Designing an antibody against an archaeal amidotransferase domain

The binder covers a mostly helical surface of the Asn/Gln amidotransferase domain-containing protein from ANME-1 cluster archaeon GoMg4, where acidic, basic and nonpolar side chains lie close together. All structures and binding effects described here are computed rather than measured.

Target: MLLSASTRLHPQAIATVITENEAAVEDYQAGKKEALNFLGGQVMKHTRGRAEPKVVRTMLEERMRK

Starting antibody Fv: VH: EVQLVESGPALVKPTQTLTLTCSFSGFSLSTSNIEMSWIRQPPGKALEWLALIEITALGDYITYSSSLKTRLTISKDTSKSQVVLTMTNMDPVDTATYYCARLLDDVVKNKLGFDLWGRGTLVTVSS VL: QPVLTQPPSASGTPGQRVTISCSGSSSKIGLKGVSWYQQVPGTAPKLLIYGNNKRPSGVPDRFSGSKSATSASLAISGLQSEDEADYYCAAGDKKRPTELVFGGGTKLTVL

This is the structural model for those sequences.
């Protein structure tokens, strides 16, 4: 089992984007699926393009699930 | 050299639909996150933000001015390096210079601004 | 709709320092700061300041910006006749920071 802080997952960037963009998170949770595109774009910018888009999408979906 | 150029009709009749195109060069929609807005200014009046398209590796995200959202559509054409605004049911009060602008979103420094503007295109709505 | 309030006009003489205010609530001035634009009549706006106090390349250092919790200020030192223009602030709201709103604008006259 790998350490929870695996750099390929970028958990700090995910947390920061979620905290800084409350309205987009609320939109996603209310069913506006394209809000995920915005949030993912913010994560890609935070990681300077190093994160993988499909991984970012999956992590955001997991993080915003209720 | 990075440029934005607006194009569209100079004159539109009331009730018609306005279509404006922002053509850009020196950067590509397909290779980076890009944020583009339409902003208008009636003669002698203040700037008014209309719409934003955020083009990302995960897909697009579009937002509109809440007061105009039922009349606005923004889209992109990646192959032509264009962003398009459509505004329905034009009225003489919509007479304005229409600008496209690029939003610089520096997420690392947490700072925003429209760093690149087109020259603007005047649209007159008159019978 | 969020409102950013600017004085409708300001004036100064060459060499003076002039300030232009931009006020809104702390919930109206977003986390990504305030930007300022200069518009010479008949031309497109030009970015002067972003992120409250940063100048893009090519903007003279006599233009400066600052921010408090509910307001921002643009200062122009060593006022010159070519500074006669309209000035706009812009900010996003706290929840939607990339959806910028403009202030009403300030017409600066150089006497």
């Amino acid at each position: 089992m790998l350490l929870s802080a695996s750099t390929r997952l970028h958990p700090q960037a995910i947390a920061t984007v979620i905290t800084e963009n409350e309205a987009a998170v609320e939109d996603y949770q209310a069913g506006k699926k394209e809000a995920l595109n915005f949030l993912g774009g913010q994560v890609m910018k935070h990681t300077r393009g190093r994160a993988e888009p499909k991984v970012v999408r999956t992590m955001l979906e997991e993080r915003m699930r209720k | 050299e990075v440029q934005l150029v607006e194009s569209g009709p100079a004159l539109v009749k009331p009730t018609q639909t306005l279509t404006l195109t922002c053509s850009f060069s020196g950067f590509s929609l397909s290779t980076s996150n890009i944020e583009m807005s339409w902003i208008r200014q009636p003669p002698g009046k203040a700037l008014e933000w209309l719409a934003l398209i955020e083009i990302t590796a995960l897909g697009d995200y579009i937002t509109y001015s809440s007061s105009l959202k039922t009349r606005l559509t923004i889209s992109k054409d990646t192959s032509k390096s264009q962003v398009v605004l459509t505004m329905t049911n034009m009225d003489p009060v919509d007479t304005a210079t229409y600008y496209c602008a690029r939003l610089l979103d520096d997420v690392v420094k947490n700072k925003l601004g429209f760093d690149l503007w087109g020259r603007g295109t005047l649209v007159t709505v008159s019978s | 709709q969020p409102v950013l309030t600017q004085p409708p006009s300001a004036s100064g003489t060459p060499g003076q320092r002039v300030t232009i205010s931009c006020s809104g609530s702390s919930s109206k001035i977003g986390l990504k700061g305030v930007s300022w634009y200069q518009q010479v009549p008949g031309t497109a706006p030009k970015l002067l300041i972003y992120g409250n106090n940063k100048r893009p390349s090519g903007v003279p250092d006599r233009f400066s910006g600052s921010k408090s919790a509910t307001s921002a200020s643009l200062a122009i030192s060593g006022l010159q006749s070519e500074d006669e223009a309209d000035y706009y602030c812009a900010a996003g709201d706290k929840k939607r920071p990339t959806e910028l709103v403009f202030g009403g604008g300030t017409k600066l006259t150089v006497l």

Numbering runs sequentially along each chain. Antibody residues are marked VH or VL, and unmarked residues belong to the target. Each design is compared with the parent, the best design so far.

Is VH Leu58Tyr, Asp60Asn and Asp105Lys together a gain, a loss or neutral for binding?

Result: A predicted loss. No reliable pose emerges. In the parent's CDR-H2, VH Leu58 rests against Gly40, Pro53 and Arg57, and VH Asp60 makes a backbone hydrogen bond to Asn37. In CDR-H3, VH Asp105 pairs with Lys45. A lysine there could repel Lys45, though the mutations cannot be judged separately.

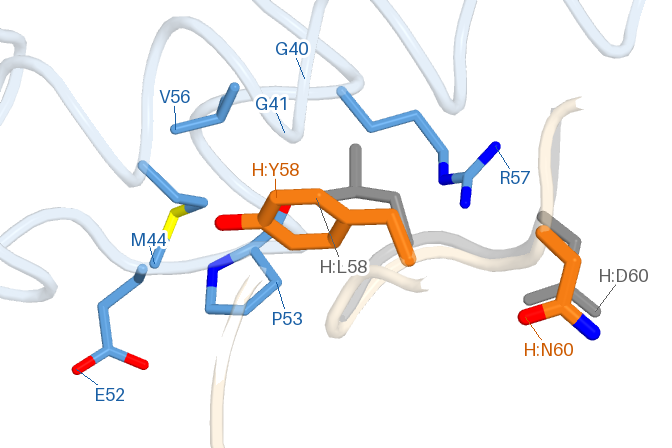
VH Leu58Tyr and Asp60Asn on the parent's pose near Gly40, Pro53 and Arg57, with old side chains gray, new ones orange and target residues blue. In every panel, a dashed line is a polar contact in that particular model; a bond that most other predictions lack is treated as absent in the text.

Would a design with VH Glu35Asp, Ala57Val and Val107Pro bind less well than the parent?

Result: No, it is predicted to bind far better, and it becomes the parent. VH Asp35 in CDR-H1 keeps the salt bridge to Lys45, and VH Val57 packs against Pro53, which alanine only grazed. VH Pro107 still lies against Lys45 and His46, while VH Asp106 gains a salt bridge to Arg48 and VH Val108 meets His46 and Arg48. Proline may brace CDR-H3, but the credit belongs to the set.

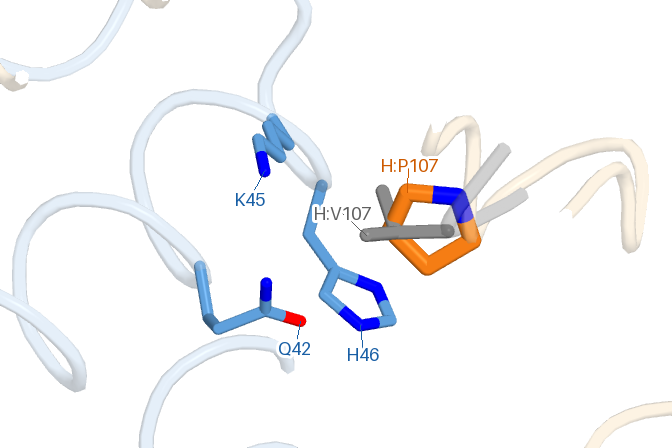
VH Val107Pro beside Gln42, Lys45 and His46.

How does predicted affinity change with VH Gly59Tyr, Pro107Ile and Val108Ile?

Result: It falls sharply. The model cannot place the antibody with confidence. VH Gly59 only brushed Asn37, while the other two residues lay against His46 and its neighbours. Added bulk or altered loop shapes could be responsible.

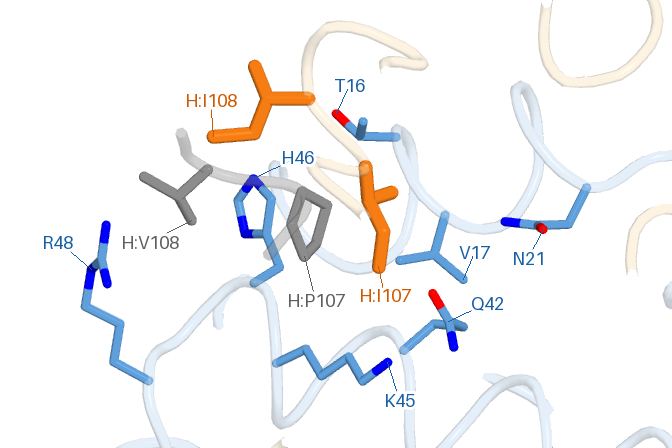
VH Pro107Ile and Val108Ile near Lys45, His46 and Arg48.

Does VH Thr56Asn favour binding or disfavour it?

Result: It favours predicted binding and is carried forward. Like threonine, asparagine hydrogen-bonds to the Asn37 backbone and sits against Gly41. Nearby, VH Leu58 gains contact with Met44, so CDR-H2 may settle more snugly.

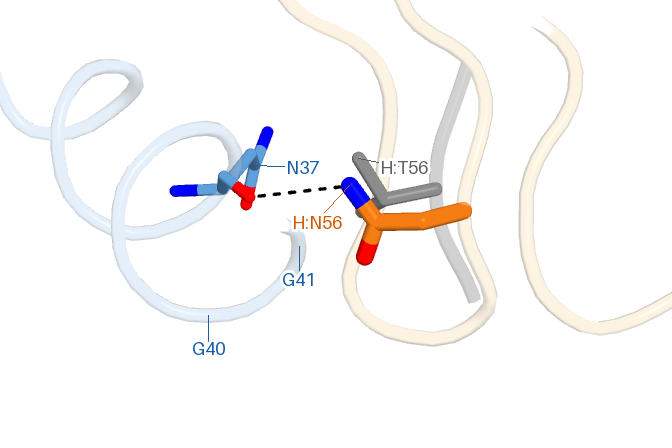
VH Thr56Asn with Asn37, Gly40 and Gly41.

Is VH Leu58Glu a gain, a loss or neutral?

Result: A large predicted loss. Leucine nestled among Gly40, Met44, Pro53 and Arg57, whereas glutamate yields no dependable pose. Even with Arg57 nearby, this patch seems to prefer a nonpolar side chain.

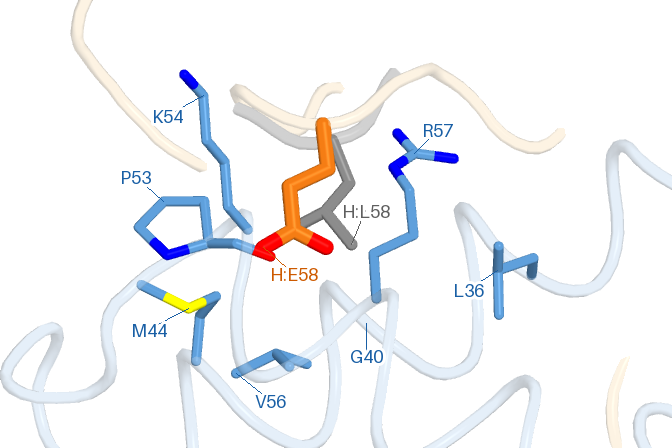
VH Leu58Glu on the parent's pose, near Gly40, Met44, Pro53 and Arg57.

Would the VH Glu54Thr design bind less well than the parent?

Result: No, about as well in the model, so the parent stays. Threonine keeps this CDR-H2 position against Phe38 but gives up a salt bridge to Lys45. New contacts may compensate: VH Tyr61 reaches Asp27 and Lys32, and the backbone of VL Lys95 hydrogen-bonds to that of Ala23.

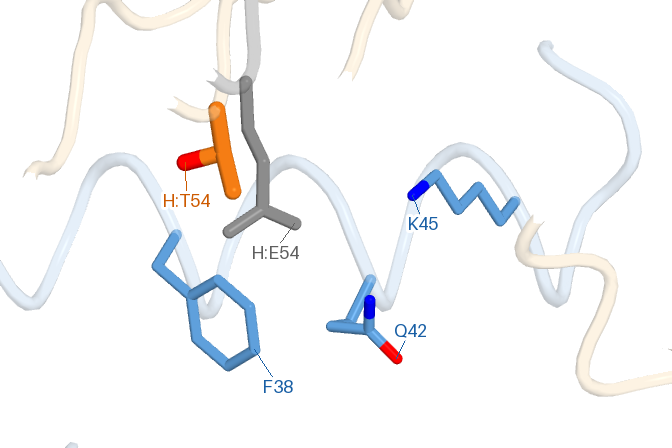
VH Glu54Thr with Phe38, Gln42 and Lys45.

What happens to predicted affinity with VH Asn33His and Asp35Asn plus VL Arg96Thr and Pro97Leu?

Result: It drops steeply. No convincing pose remains. The mutations remove the charges behind two salt bridges, VH Asp35 to Lys45 and, in CDR-L3, VL Arg96 to Asp27. That is a plausible cause, although VH Asn33 also touched Lys45 and VL Pro97 skimmed Glu20 and Asn21.

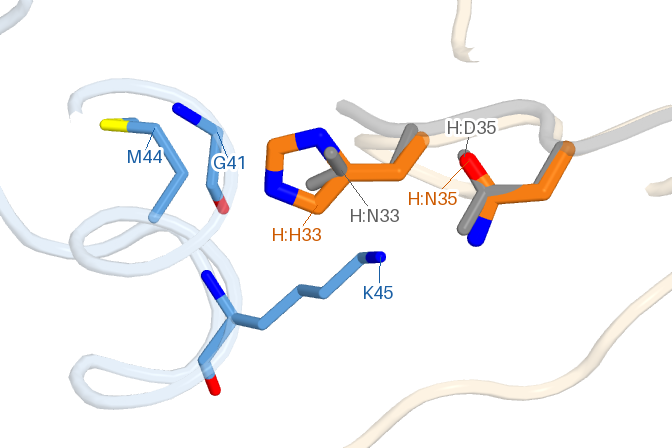
VH Asn33His and Asp35Asn on the parent's pose, near Gly41, Met44 and Lys45.

Do VH Asp60Lys, Asp105Glu and Pro107Arg with VL Thr98Val favour binding?

Result: They strongly disfavour it in the model. VH Lys60 and Glu105 preserve the old contacts, and VL Val98 packs more fully against Phe38. However, VH Arg107 loses proline's hold on Lys45 and His46, perhaps repelled by this basic region. The salt bridge from VH Glu54 and the CDR-H2 contacts with Met44 also disappear.

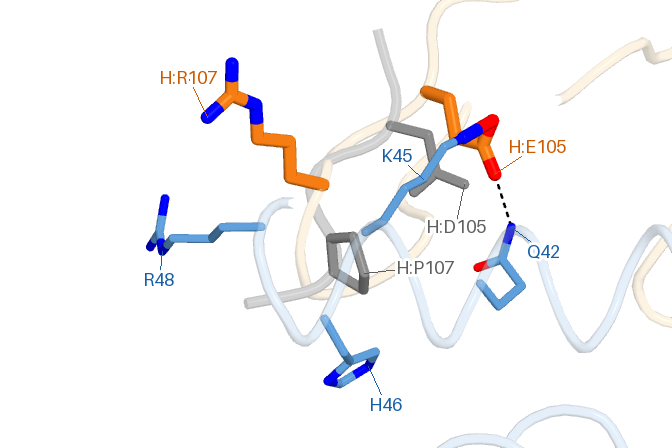
VH Asp105Glu and Pro107Arg near Gln42, Lys45, His46 and Arg48.

Gain, loss or neutral: VH Tyr61Phe, Asp106Glu and Lys109Tyr with VL Pro97Thr?

Result: A large computed loss. The pose becomes uncertain. VH Tyr61 lay against Glu34, Ala35 and Phe38, VH Asp106 paired with Arg48, and VH Lys109 held a like charge near that arginine. Two mutations are conservative and another removes a possible repulsion, so the contacts offer no clear explanation.

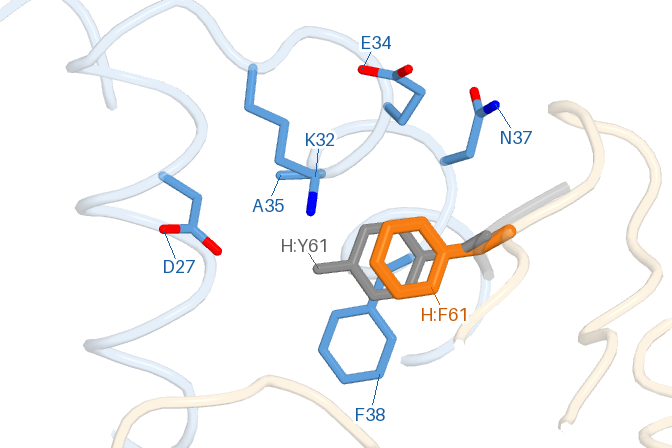
VH Tyr61Phe near Asp27, Glu34, Ala35 and Phe38.

Would VH Asn33His, Asp35Gly, Val57Ala and Phe114Tyr weaken binding?

Result: Yes, the design is expected to bind much less well. VH His33 still touches Lys45, and VH position 114 has no steady contact before or after. VH Gly35 loses the Lys45 salt bridge, and VH Ala57 no longer reaches Met44 or Pro53. These losses probably outweigh new bonds from VL Lys95 to Ala23 and Glu26.

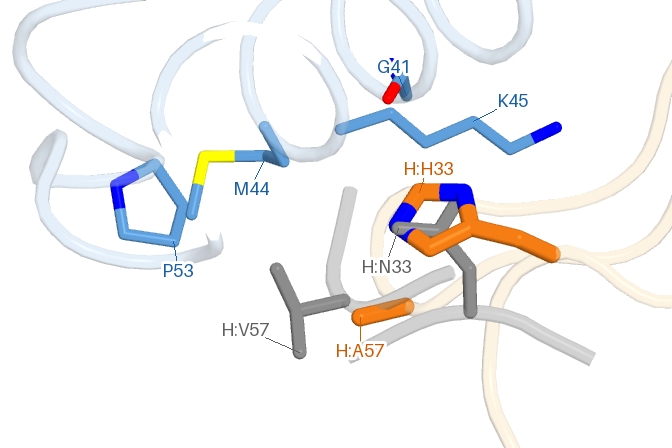
VH Asn33His and Val57Ala near Met44, Lys45 and Pro53.

How does predicted affinity respond to VH Pro107Tyr with VL Lys32His, Lys95Ile and Arg96Leu?

Result: It falls a long way. The antibody finds no settled position. Two positive charges leave CDR-L3, which faces Glu22, Glu26 and Asp27, and a bulky ring replaces the proline against Lys45 and His46. Either could matter, while VL Lys32 in CDR-L1 had only grazed Gln42.

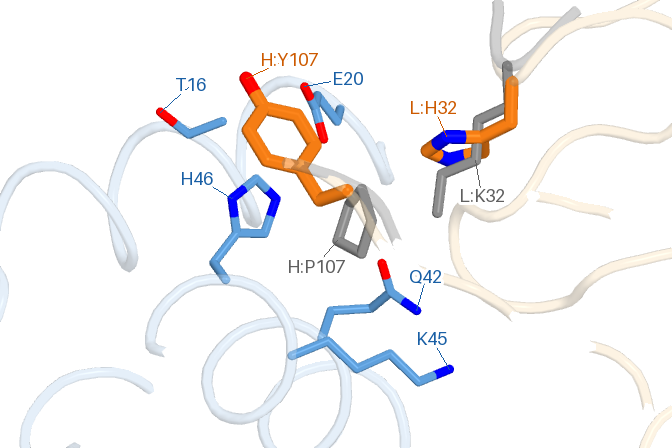
VH Pro107Tyr and VL Lys32His on the parent's pose, near Gln42, Lys45 and His46.

Does VH Leu58Arg favour binding or disfavour it?

Result: It strongly disfavours predicted binding. Leucine's fit against Gly40, Met44, Pro53 and Arg57 gives way to an unresolved pose. Since glutamate fares similarly, the patch appears to suit neither charge.

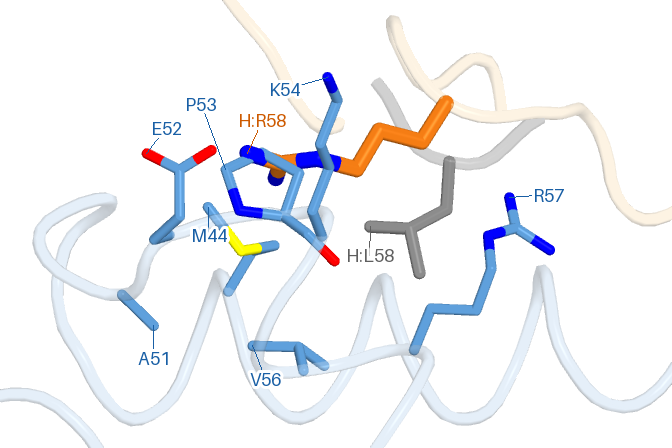
VH Leu58Arg on the parent's pose, near Met44, Pro53 and Arg57.

Is VH Asp105Met a gain, a loss or neutral?

Result: A large predicted loss. Aspartate hydrogen-bonded to Gln42 and formed a salt bridge with Lys45, but methionine only brushes them. VH Asp106 also loses Arg48 and VH Pro107 loses Lys45, despite new packing elsewhere on Glu20 and Phe38. This single mutation suggests that the carboxylate anchors CDR-H3.

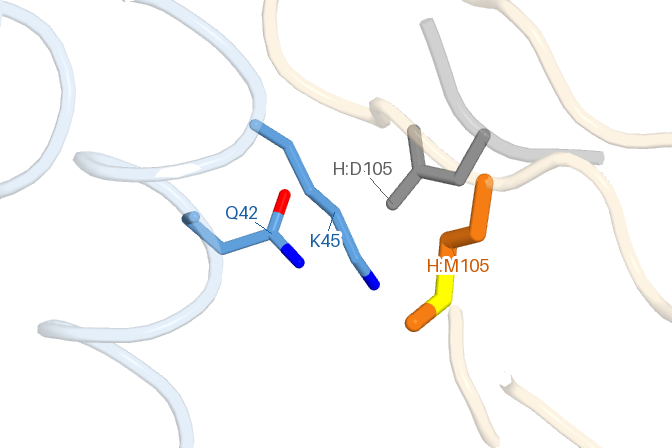
VH Asp105Met with Gln42 and Lys45.

Would VH Met36Val, Glu54Thr and Asn110Gly with VL Lys32Arg bind less well than the parent?

Result: No, the model has it binding better, and it becomes the parent. VH Thr54 again gives up the Lys45 salt bridge, while VH Tyr61 hydrogen-bonds to Asp27 and meets Lys32. VH Leu58 gains Asn37 as CDR-H2 loses Met44. VH Glu54Thr alone was neutral, so the other mutations probably contribute. Their effect may be indirect, since VH positions 36 and 110 make no steady contact and VL Arg32, like lysine, only skims Gln42.

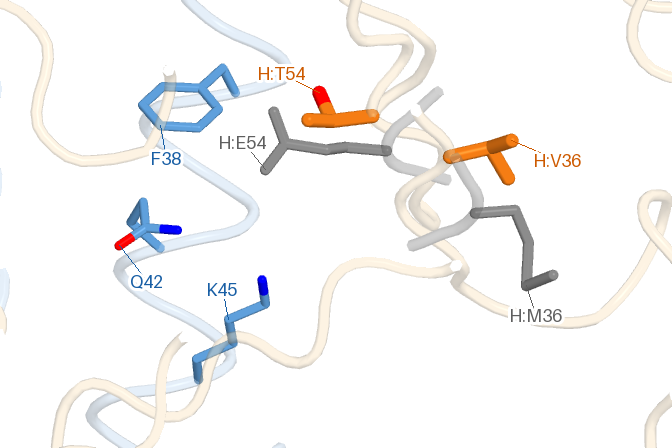
VH Glu54Thr and Met36Val, shown with Phe38, Gln42 and Lys45.

What does VH Leu58Ser do to predicted affinity?

Result: It lowers it. Serine keeps Asn37 and Gly40 but loses Pro53 and Arg57, including the backbone hydrogen bond. VL Lys94 also loses its salt bridge to Glu22. A small polar side chain apparently cannot span the patch that leucine covers.

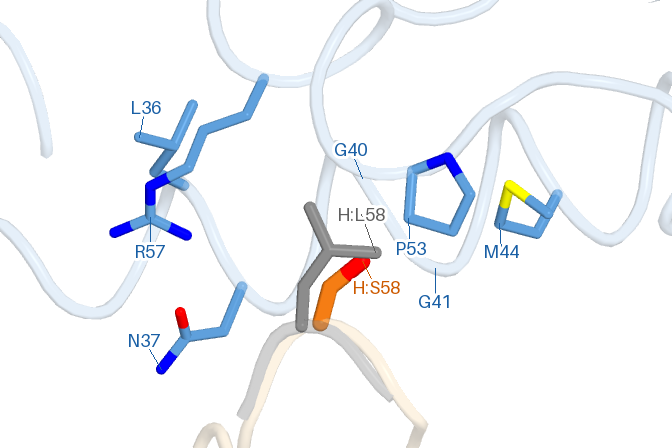
VH Leu58Ser near Asn37, Gly40, Pro53 and Arg57.

The best design carries VH Glu35Asp, Met36Val, Glu54Thr, Thr56Asn, Ala57Val, Val107Pro and Asn110Gly, plus VL Lys32Arg. It has a confidently modelled interface and is predicted to bind far better than the starting antibody.

Final sequence: VH: EVQLVESGPALVKPTQTLTLTCSFSGFSLSTSNIDVSWIRQPPGKALEWLALITINVLGDYITYSSSLKTRLTISKDTSKSQVVLTMTNMDPVDTATYYCARLLDDPVKGKLGFDLWGRGTLVTVSS VL: QPVLTQPPSASGTPGQRVTISCSGSSSKIGLRGVSWYQQVPGTAPKLLIYGNNKRPSGVPDRFSGSKSATSASLAISGLQSEDEADYYCAAGDKKRPTELVFGGGTKLTVL

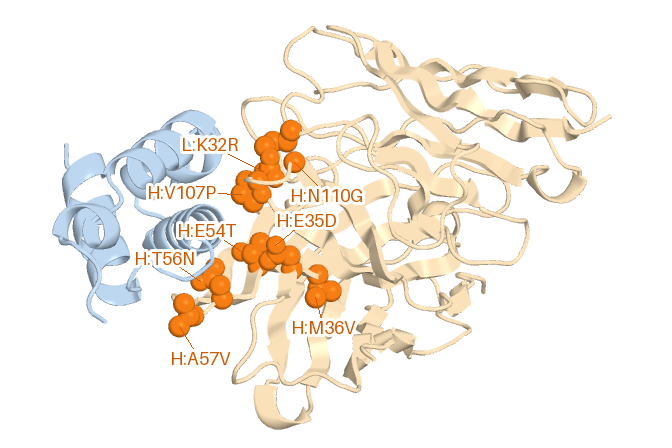
The final complex, with the target pale blue, the antibody pale orange and side chains that differ from the start as orange spheres.

The predictions favour two anchors in particular: leucine at VH 58 against Gly40, Pro53 and Arg57, and aspartate at VH 105 for Gln42 and Lys45. They also favour asparagine at VH 56 for the Asn37 backbone. Lys45 keeps a second acidic partner in VH Asp35, while a third at VH 54 appears dispensable.

With less certainty, because these positions change only in groups, they favour compact nonpolar residues at VH 57, 107 and 108 against Pro53, His46 and Arg48. VH Tyr61 suits Phe38 and Asp27, and a basic CDR-L3 complements the acidic stretch around Glu22 and Glu26. The changes to avoid are a charged or small polar side chain at VH 58, loss of the acid at VH 105 and, probably, loss of the acid at VH 35 or added bulk at VH 107.